Tuning an antibody against a DinI-like protein

The target is a DinI-like family protein from Enterobacterales, or possibly one domain of it.

Target sequence: MLNIDIKFTERDIQGMPKGSMSALEKEIIKKIGIRYSDMILRVRKSSSQGINISGVKGEEKKQVMKAIEKIWEDDSWLPL

The binder is an antibody Fv, made of a heavy and a light variable domain.

Starting design: VH: QVQLKESGPGLVAPSQSLSITCTVSGFSLELYFVNWVRQPPEKGLEWLGMIGPSGTTTYNSALKSRLSITKDNSKSQVFLKMNSLQTDDTARYYCAMKLMTTPFDYWGQGTLVTVSA VL: NIMMTQSPSSLAVSAGEKVTMSCKSSQSLFSSNSGRNRLAWYQQKPGQSPKLLIYWASTRYSGVPDRFTGSGSGTDFTLTINSVQTEDLAVYYCHQYYDGHTFGGGTKLEIK

Predicted structure:
């Protein structure tokens, strides 16, 4: 079962359009959740930033990370 | 507070290799892209390449054969290597961060590299 | 490769005047998928690193004064400074991030 936990600091959030964390959550479900229908996803504010991917390993974990990276590069999902 | 700081050799002889380190604080290299940009004296900006959260790299096609970008997430460091330096590679070399879809919103102060015999 | 052309290469104005500068790309920077132009503007003051002013062609970055306005679409873009201040002395660069990254040659702004 794929688990993705993404943490942003308050400073990170201030650098994003309002509503970006909710929009990111929806985009990850849309792009990654199709392949991992029982995925657990958390996109949250924290005192430290980071990303943790568990429940998959090796090449599969690498491919999940690359899929998230492509979402990072795409601006179509960000709020106006 | 976000800071990027470039550290490089200063002076390099022609035909040798350049190595520059970008040390990042306040950002996770697993969330952000790091870009390398150079600026020759009195001239404009030239993008060299980038490394993403997953370690995927992309390079300026004109310079690709001479460039290598790597990183060490645990040390919060990104490394630029450029081979076969010539005098026209003299420039200030910057690292710049990209948060998701905004373009380069954080820049280091840059480090001057002079290629001279 | 997307080529970026800025004009003029330099200009001088008095404080309080309006300034416009042009940036043209060799191909469209409009993403039909996102509805956005992937064009940014940077300010580089003497001895400093570039600072982001505008992205998505017309969206002002956080903390950038209202006098800076980006406009245009497709291949033609404009940066306008509505009432130039003395601290606006800088070189201004446009930047395409549609496919790879290319900067324009810059427009140097001087204050008379």
């Amino acid at each position: 079962m794929l688990n993705i936990d993404i943490k942003f600091t308050e400073r990170d959030i201030q650098g994003m359009p309002k509503g970006s964390m909710s929009a990111l959550e929806k985009e990850i479900i849309k792009k990654i959740g199709i392949r991992y229908s029982d995925m657990i996803l958390r996109v949250r504010k924290s005192s430290s930033q980071g990303i943790n991917i568990s429940g998959v390993k090796g090449e599969e974990k690498k491919q999940v990370m690359k899929a998230i990276e492509k979402i990072w590069e795409d601006d179509s999902w960000l709020p106006l | 507070q976000v800071q990027l700081k470039e550290s490089g050799p200063g002076l390099v002889a022609p035909s040798q290799s350049l190595s520059i380190t970008c040390t990042v604080s306040g950002f996770s290299l697993e969330l952000y892209f790091v870009n390398w940009v150079r600026q020759p004296p009195e001239k404009g900006l030239e993008w060299l390449g980038m490394i993403g959260p997953s370690g995927t790299t992309t390079y300026n096609s004109a310079l690709k054969s001479r460039l290598s970008i790597t990183k060490d997430n645990s040390k919060s460091q990104v490394f630029l290597k450029m081979n076969s330096l010539q005098t026209d590679d003299t420039a200030r070399y910057y690292c710049a961060m990209k948060l998701m879809t905004t373009p380069f919103d954080y820049w280091g102060q840059g480090t001057l590299v002079t290629v001279s015999a | 490769n997307i080529m970026m052309t800025q004009s003029p290469s330099s200009l001088a104005v008095s404080a309080g005047e309006k300034v416009t500068m042009s940036c043209k790309s060799s191909q469209s920077l409009f993403s039909s998928n996102s509805g956005r132009n992937r064009l940014a503007w940077y300010q580089q003051k003497p001895g400093q690193s570039p600072k982001l002013l505008i992205y998505w062609a017309s969206t002002r970055y956080s903390g950038v004064p209202d006098r800076f306005t980006g406009s245009g679409s497709g291949t033609d873009f404009t940066l306008t400074i509505n009432s130039v201040q003395t601290e606006d002395l800088a070189v201004y660069y446009c930047h395409q991030y549609y496919d790879g990254h290319t900067f324009g040659g810059g427009t140097k702004l001087e204050i008379k």

The site on the target combines hydrophobic residues, including F8, M16, W72, W77 and L78, with an acidic stretch containing E69, E73, D74 and D75. It also takes in R11, D12 and the segment from Q49 to I51. Binder residues are labelled heavy or light throughout, and all others belong to the target. Numbering runs sequentially along each chain and follows no antibody scheme.

Every structure and binding change here is computed, and none is measured. Each trial makes one swap in the best design so far.

With heavy S28D, the binder is predicted to underperform the starting design. The serine, in the first heavy-chain loop, rests against Q49 and hydrogen-bonds to it through its own backbone. Aspartate keeps that bond, shifts its packing to G50 and adds a bond to the backbone of I51, while nearby heavy L31 loses touch with Q49. The extra bond may not repay the cost of tucking a charge into the interface.

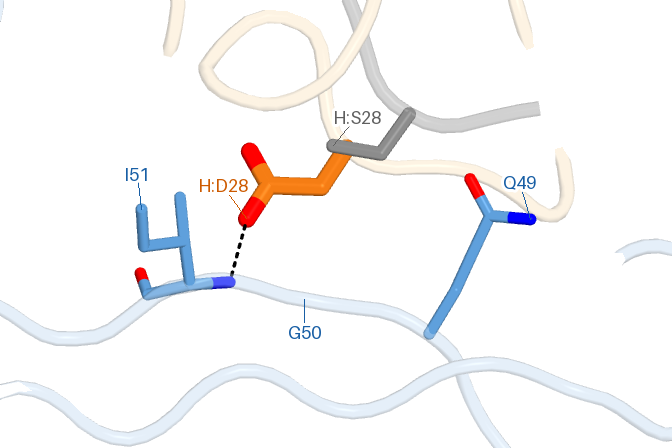
Heavy S28D, with the old side chain in gray, the new one in orange, and target Q49, G50 and I51 in blue. The close-ups each come from a single predicted structure, whose polar contacts are dashed; the text goes by what most predictions agree on, which may be fewer bonds.

The predicted effect of light S34P on binding is detrimental. This serine in the first light-chain loop lies against D75 and S76 and hydrogen-bonds to D75. Proline has neither a hydroxyl nor a backbone NH to donate, and it keeps only the S76 contact. Losing the hold on D75 is the likely cost.

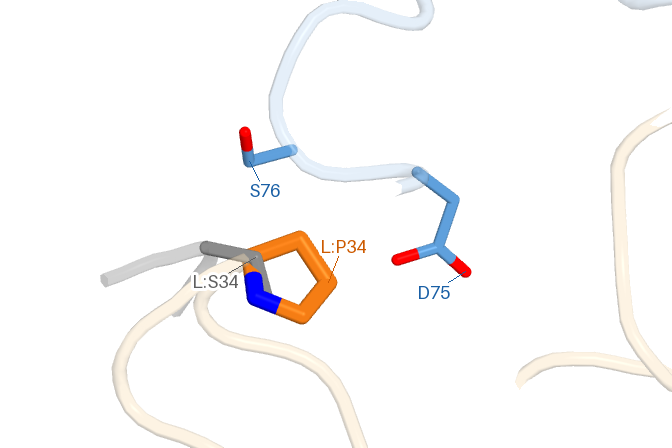
Light S34P beside target D75 and S76.

Honestly, heavy L99F looks like a wash in the model. The leucine, in the third heavy-chain loop, touches M16, and the larger phenylalanine reaches F8 and D12 as well. The wider contact brings no clear benefit, so leucine stays.

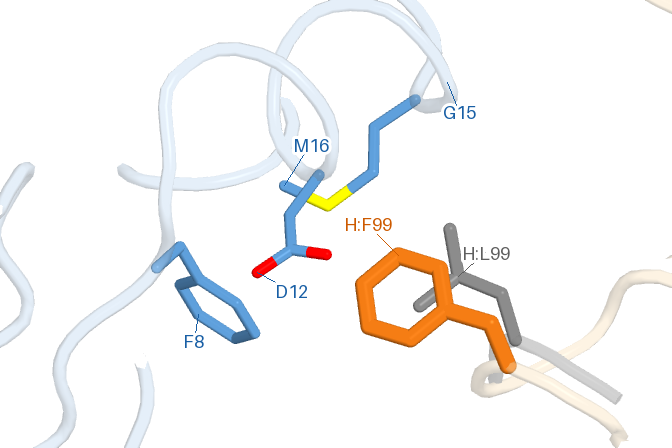
Heavy L99F with target F8, D12, G15 and M16.

Following light S31N, predicted binding is essentially unaltered. The serine has no lasting contact with the target, and asparagine only grazes D75. This part of the first light-chain loop seems too peripheral for a mild polar swap to matter, and the swap is dropped.

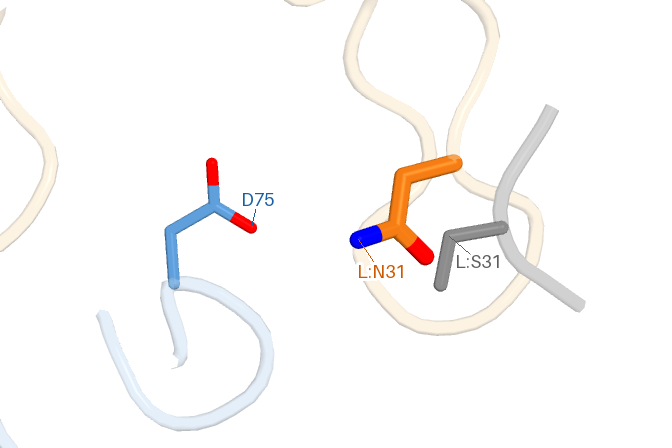
Light S31N near target D75.

By the model's reckoning, heavy L99D binds about as well as the best design so far. Aspartate gives up the leucine's contact with M16, and heavy M100 loses W77. Meanwhile heavy T101 gains a hydrogen bond to the backbone of G15, and light R38 a salt bridge with D74, which may compensate. Leucine stays, though the position tolerates very different side chains.

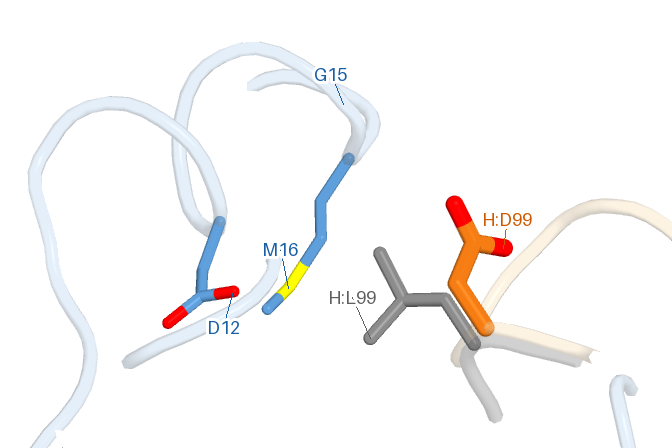
Heavy L99D with target D12, G15 and M16.

Carrying heavy Y32F, the binder falls short of the best design so far in predicted binding. The swap removes just a hydroxyl from the first heavy-chain loop, and the hydrogen bond to D12 goes with it. The new ring settles against Q49, as does heavy F27, but that packing apparently cannot replace a polar partner for the carboxylate.

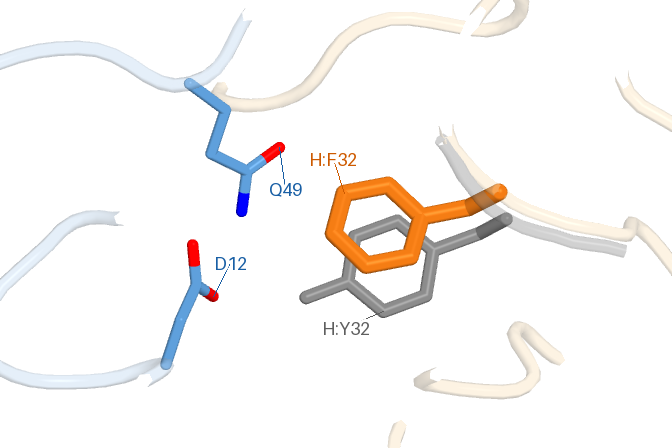
Heavy Y32F with target D12 and Q49.

The computed effect of heavy T102L on binding is favorable, and the swap is carried forward. Its own contacts explain little: threonine skims G15, and leucine skims G15 and M16. Elsewhere, light Y61 now meets G15 and light S62 bonds to the backbone of Q14. A more hydrophobic residue in the third heavy-chain loop may help the light chain settle against the target.

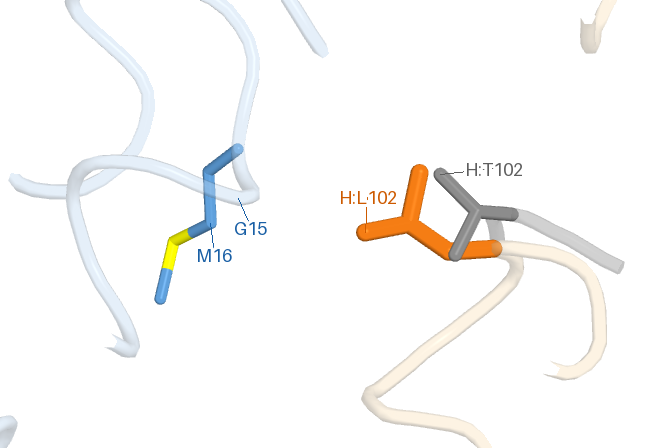
Heavy T102L beside target G15 and M16.

Heavy G26Y looks like a draw in predicted binding. Glycine and tyrosine alike only brush Q49 from the start of the first heavy-chain loop. The ring seems to find nothing useful to cover, so glycine stays.

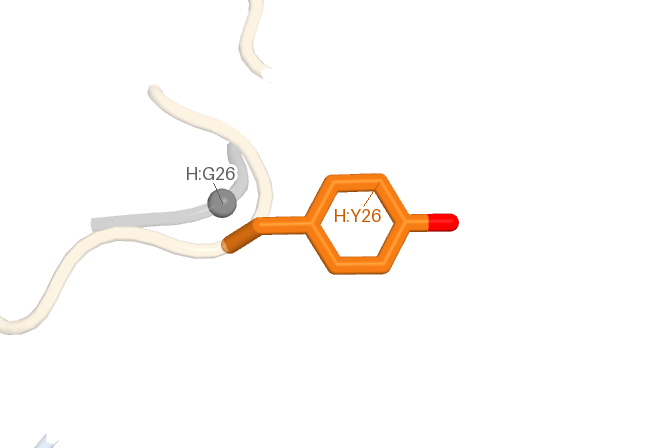
Heavy G26Y, with no target residue close enough to be drawn.

Following heavy T101R, predicted binding is enhanced. Both residues make a backbone-to-backbone hydrogen bond with W72 and lie against E73 and D75. Arginine gives up contact with D74 but adds a bond to the backbone of E73. Around it, heavy T56 gains a bond to E69 and heavy L102 reaches L78, though some other packing is lost. A long, positive side chain plausibly suits this acidic stretch, and it joins heavy T102L in the best design so far.

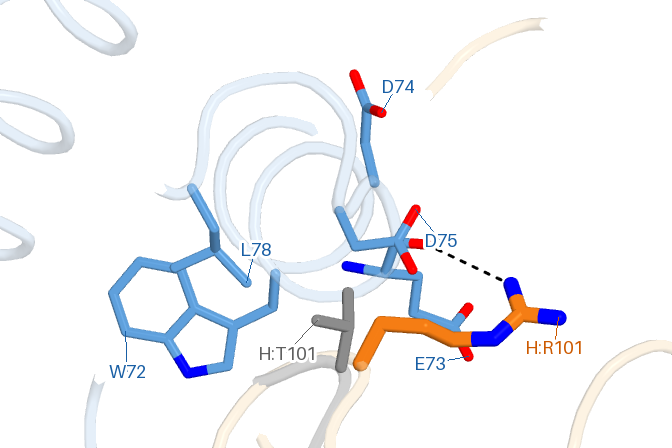
Heavy T101R with target W72, E73, D74, D75 and L78.

The model rates heavy L31W a far weaker binder than the best design so far. Leucine fits along Q49, G50 and I51 while its backbone hydrogen-bonds to W72. Tryptophan retains only I51, and the bond from heavy T56 to E69 also disappears. The indole is probably too bulky to let the loop sit as before.

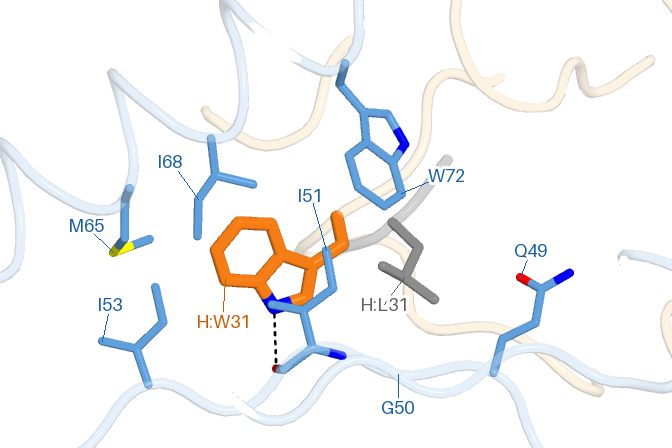
Heavy L31W among target Q49, G50, I51, I53, M65, I68 and W72.

With light R38K, the binder is expected to underperform the best design so far. Arginine forms a salt bridge from the first light-chain loop to D75, and lysine keeps the bridge while also pressing against that residue. The contacts do not explain the drop, although arginine's flat, forked tip often pairs especially well with a carboxylate.

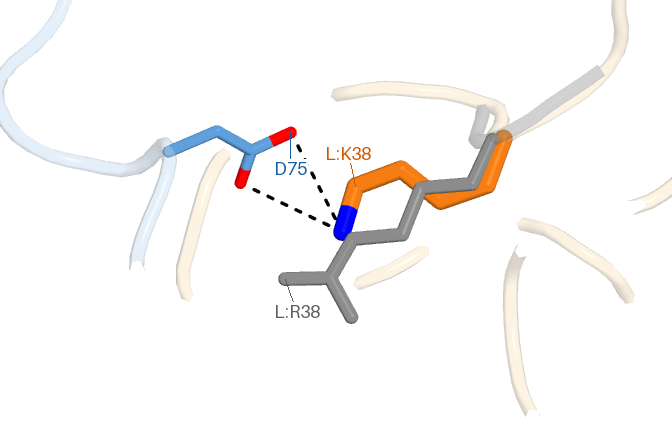
Light R38K beside target D75.

The effect of heavy L102W on modelled binding is severely detrimental. Leucine touches L78, and tryptophan spreads onto M16 and P17 too. But heavy L99 and heavy M100 both lose M16, and heavy T56 loses its bond to E69. The big ring appears to gain surface at its neighbors' expense, suggesting a size limit at a position where leucine improves on threonine.

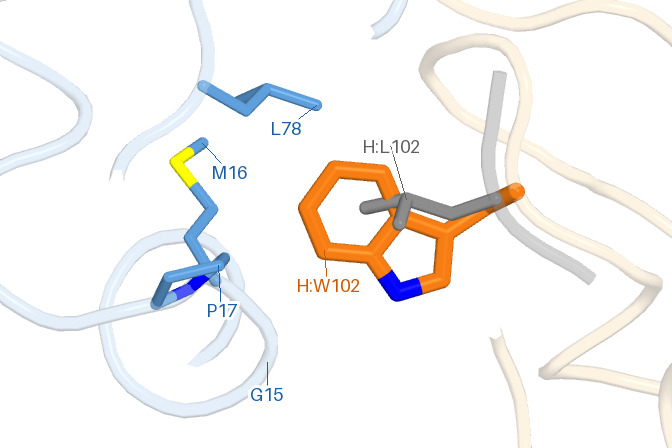
Heavy L102W with target G15, M16, P17 and L78.

Honestly, heavy S54N looks like a tie in the prediction. Serine, in the second heavy-chain loop, touches M65 and bonds to E69 through both backbone and side chain. Asparagine still touches M65 and lies against E69, but trades those bonds for one to the backbone of M65. The exchange seems to balance out, and serine stays.

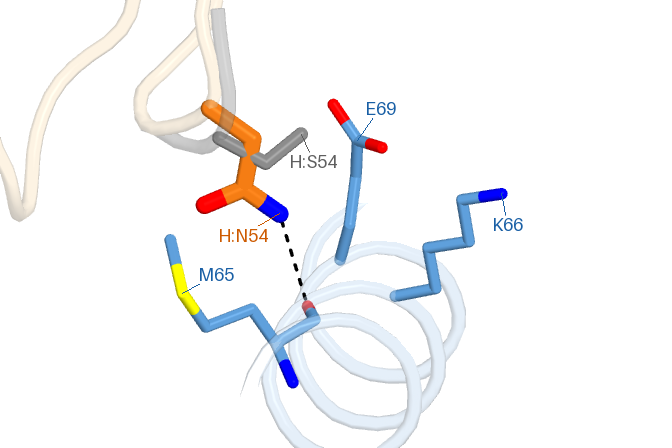
Heavy S54N with target M65, K66 and E69.

Following heavy M100F, computed binding improves. Methionine reaches from the third heavy-chain loop to M16, W72 and W77. Phenylalanine keeps these and adds F8, L24 and L78. A rigid aromatic ring probably fills this hydrophobic pocket better than a slender, flexible chain, even though light W56 loses its hydrogen bond to D75. The swap is kept.

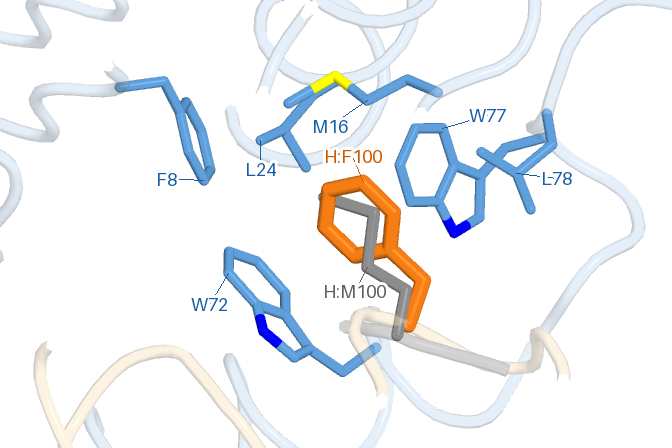
Heavy M100F among target F8, M16, L24, W72, W77 and L78.

By the model's reckoning, heavy F33L is a weaker binder than the best design so far. The phenylalanine lies across E69, W72 and E73 on a target helix, whereas leucine only grazes W72 and E73. Heavy S54 also loses its packing along that helix. A broad, flat ring seems better able to cover this surface.

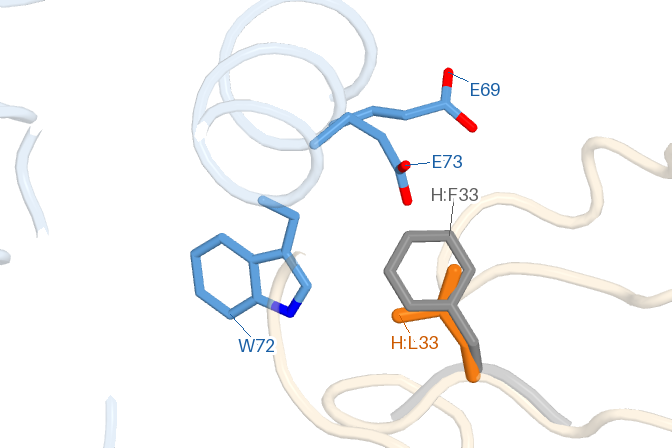
Heavy F33L with target E69, W72 and E73.

Carrying heavy E30P, the binder trails the best design so far in predicted binding. Glutamate makes only glancing contact with I51 and M65. Proline sits more firmly against I51, but heavy G26 loses its backbone bond to Q49. Proline's restricted geometry may strain the first heavy-chain loop.

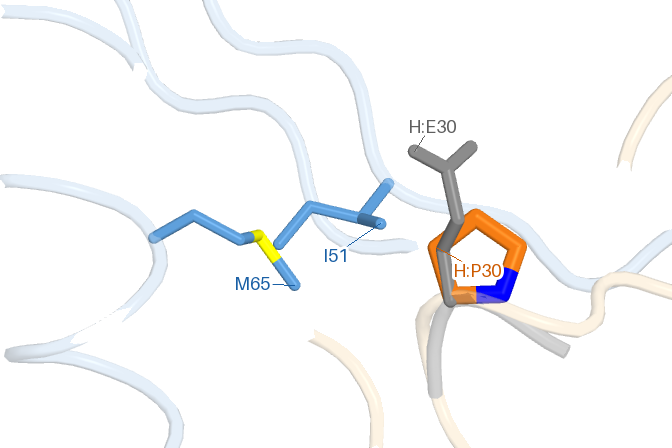
Heavy E30P near target I51 and M65.

The predicted effect of heavy P53H is unfavorable. Proline rests against E69, and histidine adds W72, but the adjacent heavy S54 loses M65 and K66. Here proline may be holding the second heavy-chain loop in a shape that fits the helix.

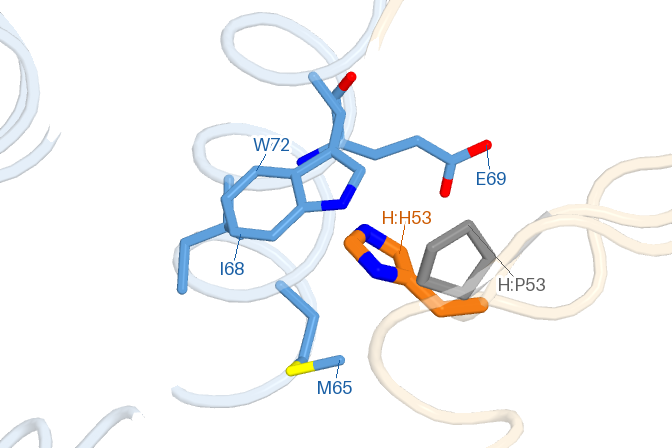
Heavy P53H with target M65, I68, E69 and W72.

Heavy F100V looks like a big step backward in the model. Valine still meets W72, W77 and L78 but no longer reaches F8, M16 or L24, and heavy L31 loses F8 too. Together with the methionine result, this suggests that the pocket rewards being filled.

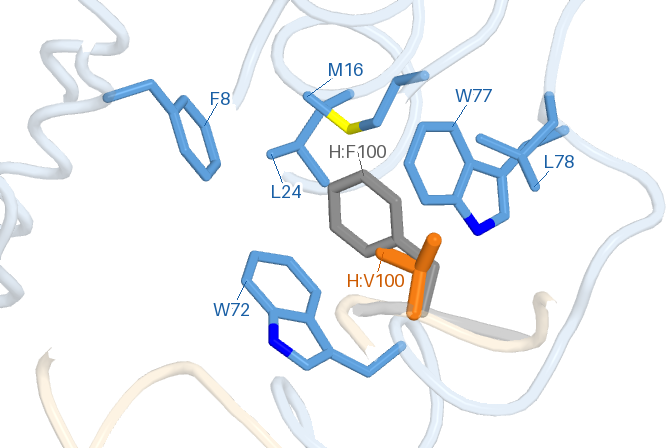
Heavy F100V among target F8, M16, L24, W72, W77 and L78.

The best design overall carries heavy M100F, heavy T101R and heavy T102L, side by side in the third heavy-chain loop. It is predicted to bind far better than the starting design, and its interface is modelled with confidence.

Final design: VH: QVQLKESGPGLVAPSQSLSITCTVSGFSLELYFVNWVRQPPEKGLEWLGMIGPSGTTTYNSALKSRLSITKDNSKSQVFLKMNSLQTDDTARYYCAMKLFRLPFDYWGQGTLVTVSA VL: NIMMTQSPSSLAVSAGEKVTMSCKSSQSLFSSNSGRNRLAWYQQKPGQSPKLLIYWASTRYSGVPDRFTGSGSGTDFTLTINSVQTEDLAVYYCHQYYDGHTFGGGTKLEIK

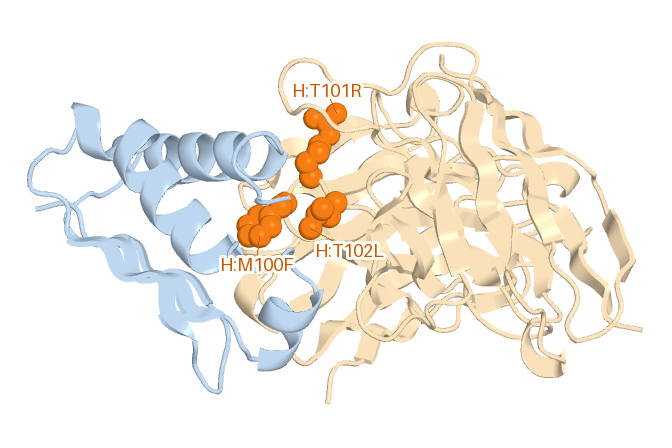
The final complex, with the target in pale blue, the binder in pale orange and the side chains that differ from the start as orange spheres.

The predictions favor a binder that fills the target's hydrophobic pocket and supplies polar partners for the acids around it. Among the residues tried, that means phenylalanine at heavy 100 for the pocket, arginine at heavy 101 beside E73 and D75, and a medium-sized hydrophobe, leucine, at heavy 102. Heavy L31 fits along Q49 to I51, while heavy F33 and heavy P53 suit the helix around E69. The polar contacts worth keeping are heavy Y32 to D12, and light S34 and light R38 to D75. Heavy 26, 54 and 99 and light 31 tolerate the swaps tried.

The predictions argue most strongly against tryptophan at heavy 31 or 102 and a small side chain like valine at heavy 100. They also disfavor aspartate at heavy 28, new prolines at heavy 30 or light 34, and even the mild-looking swaps of phenylalanine at heavy 32 and lysine at light 38.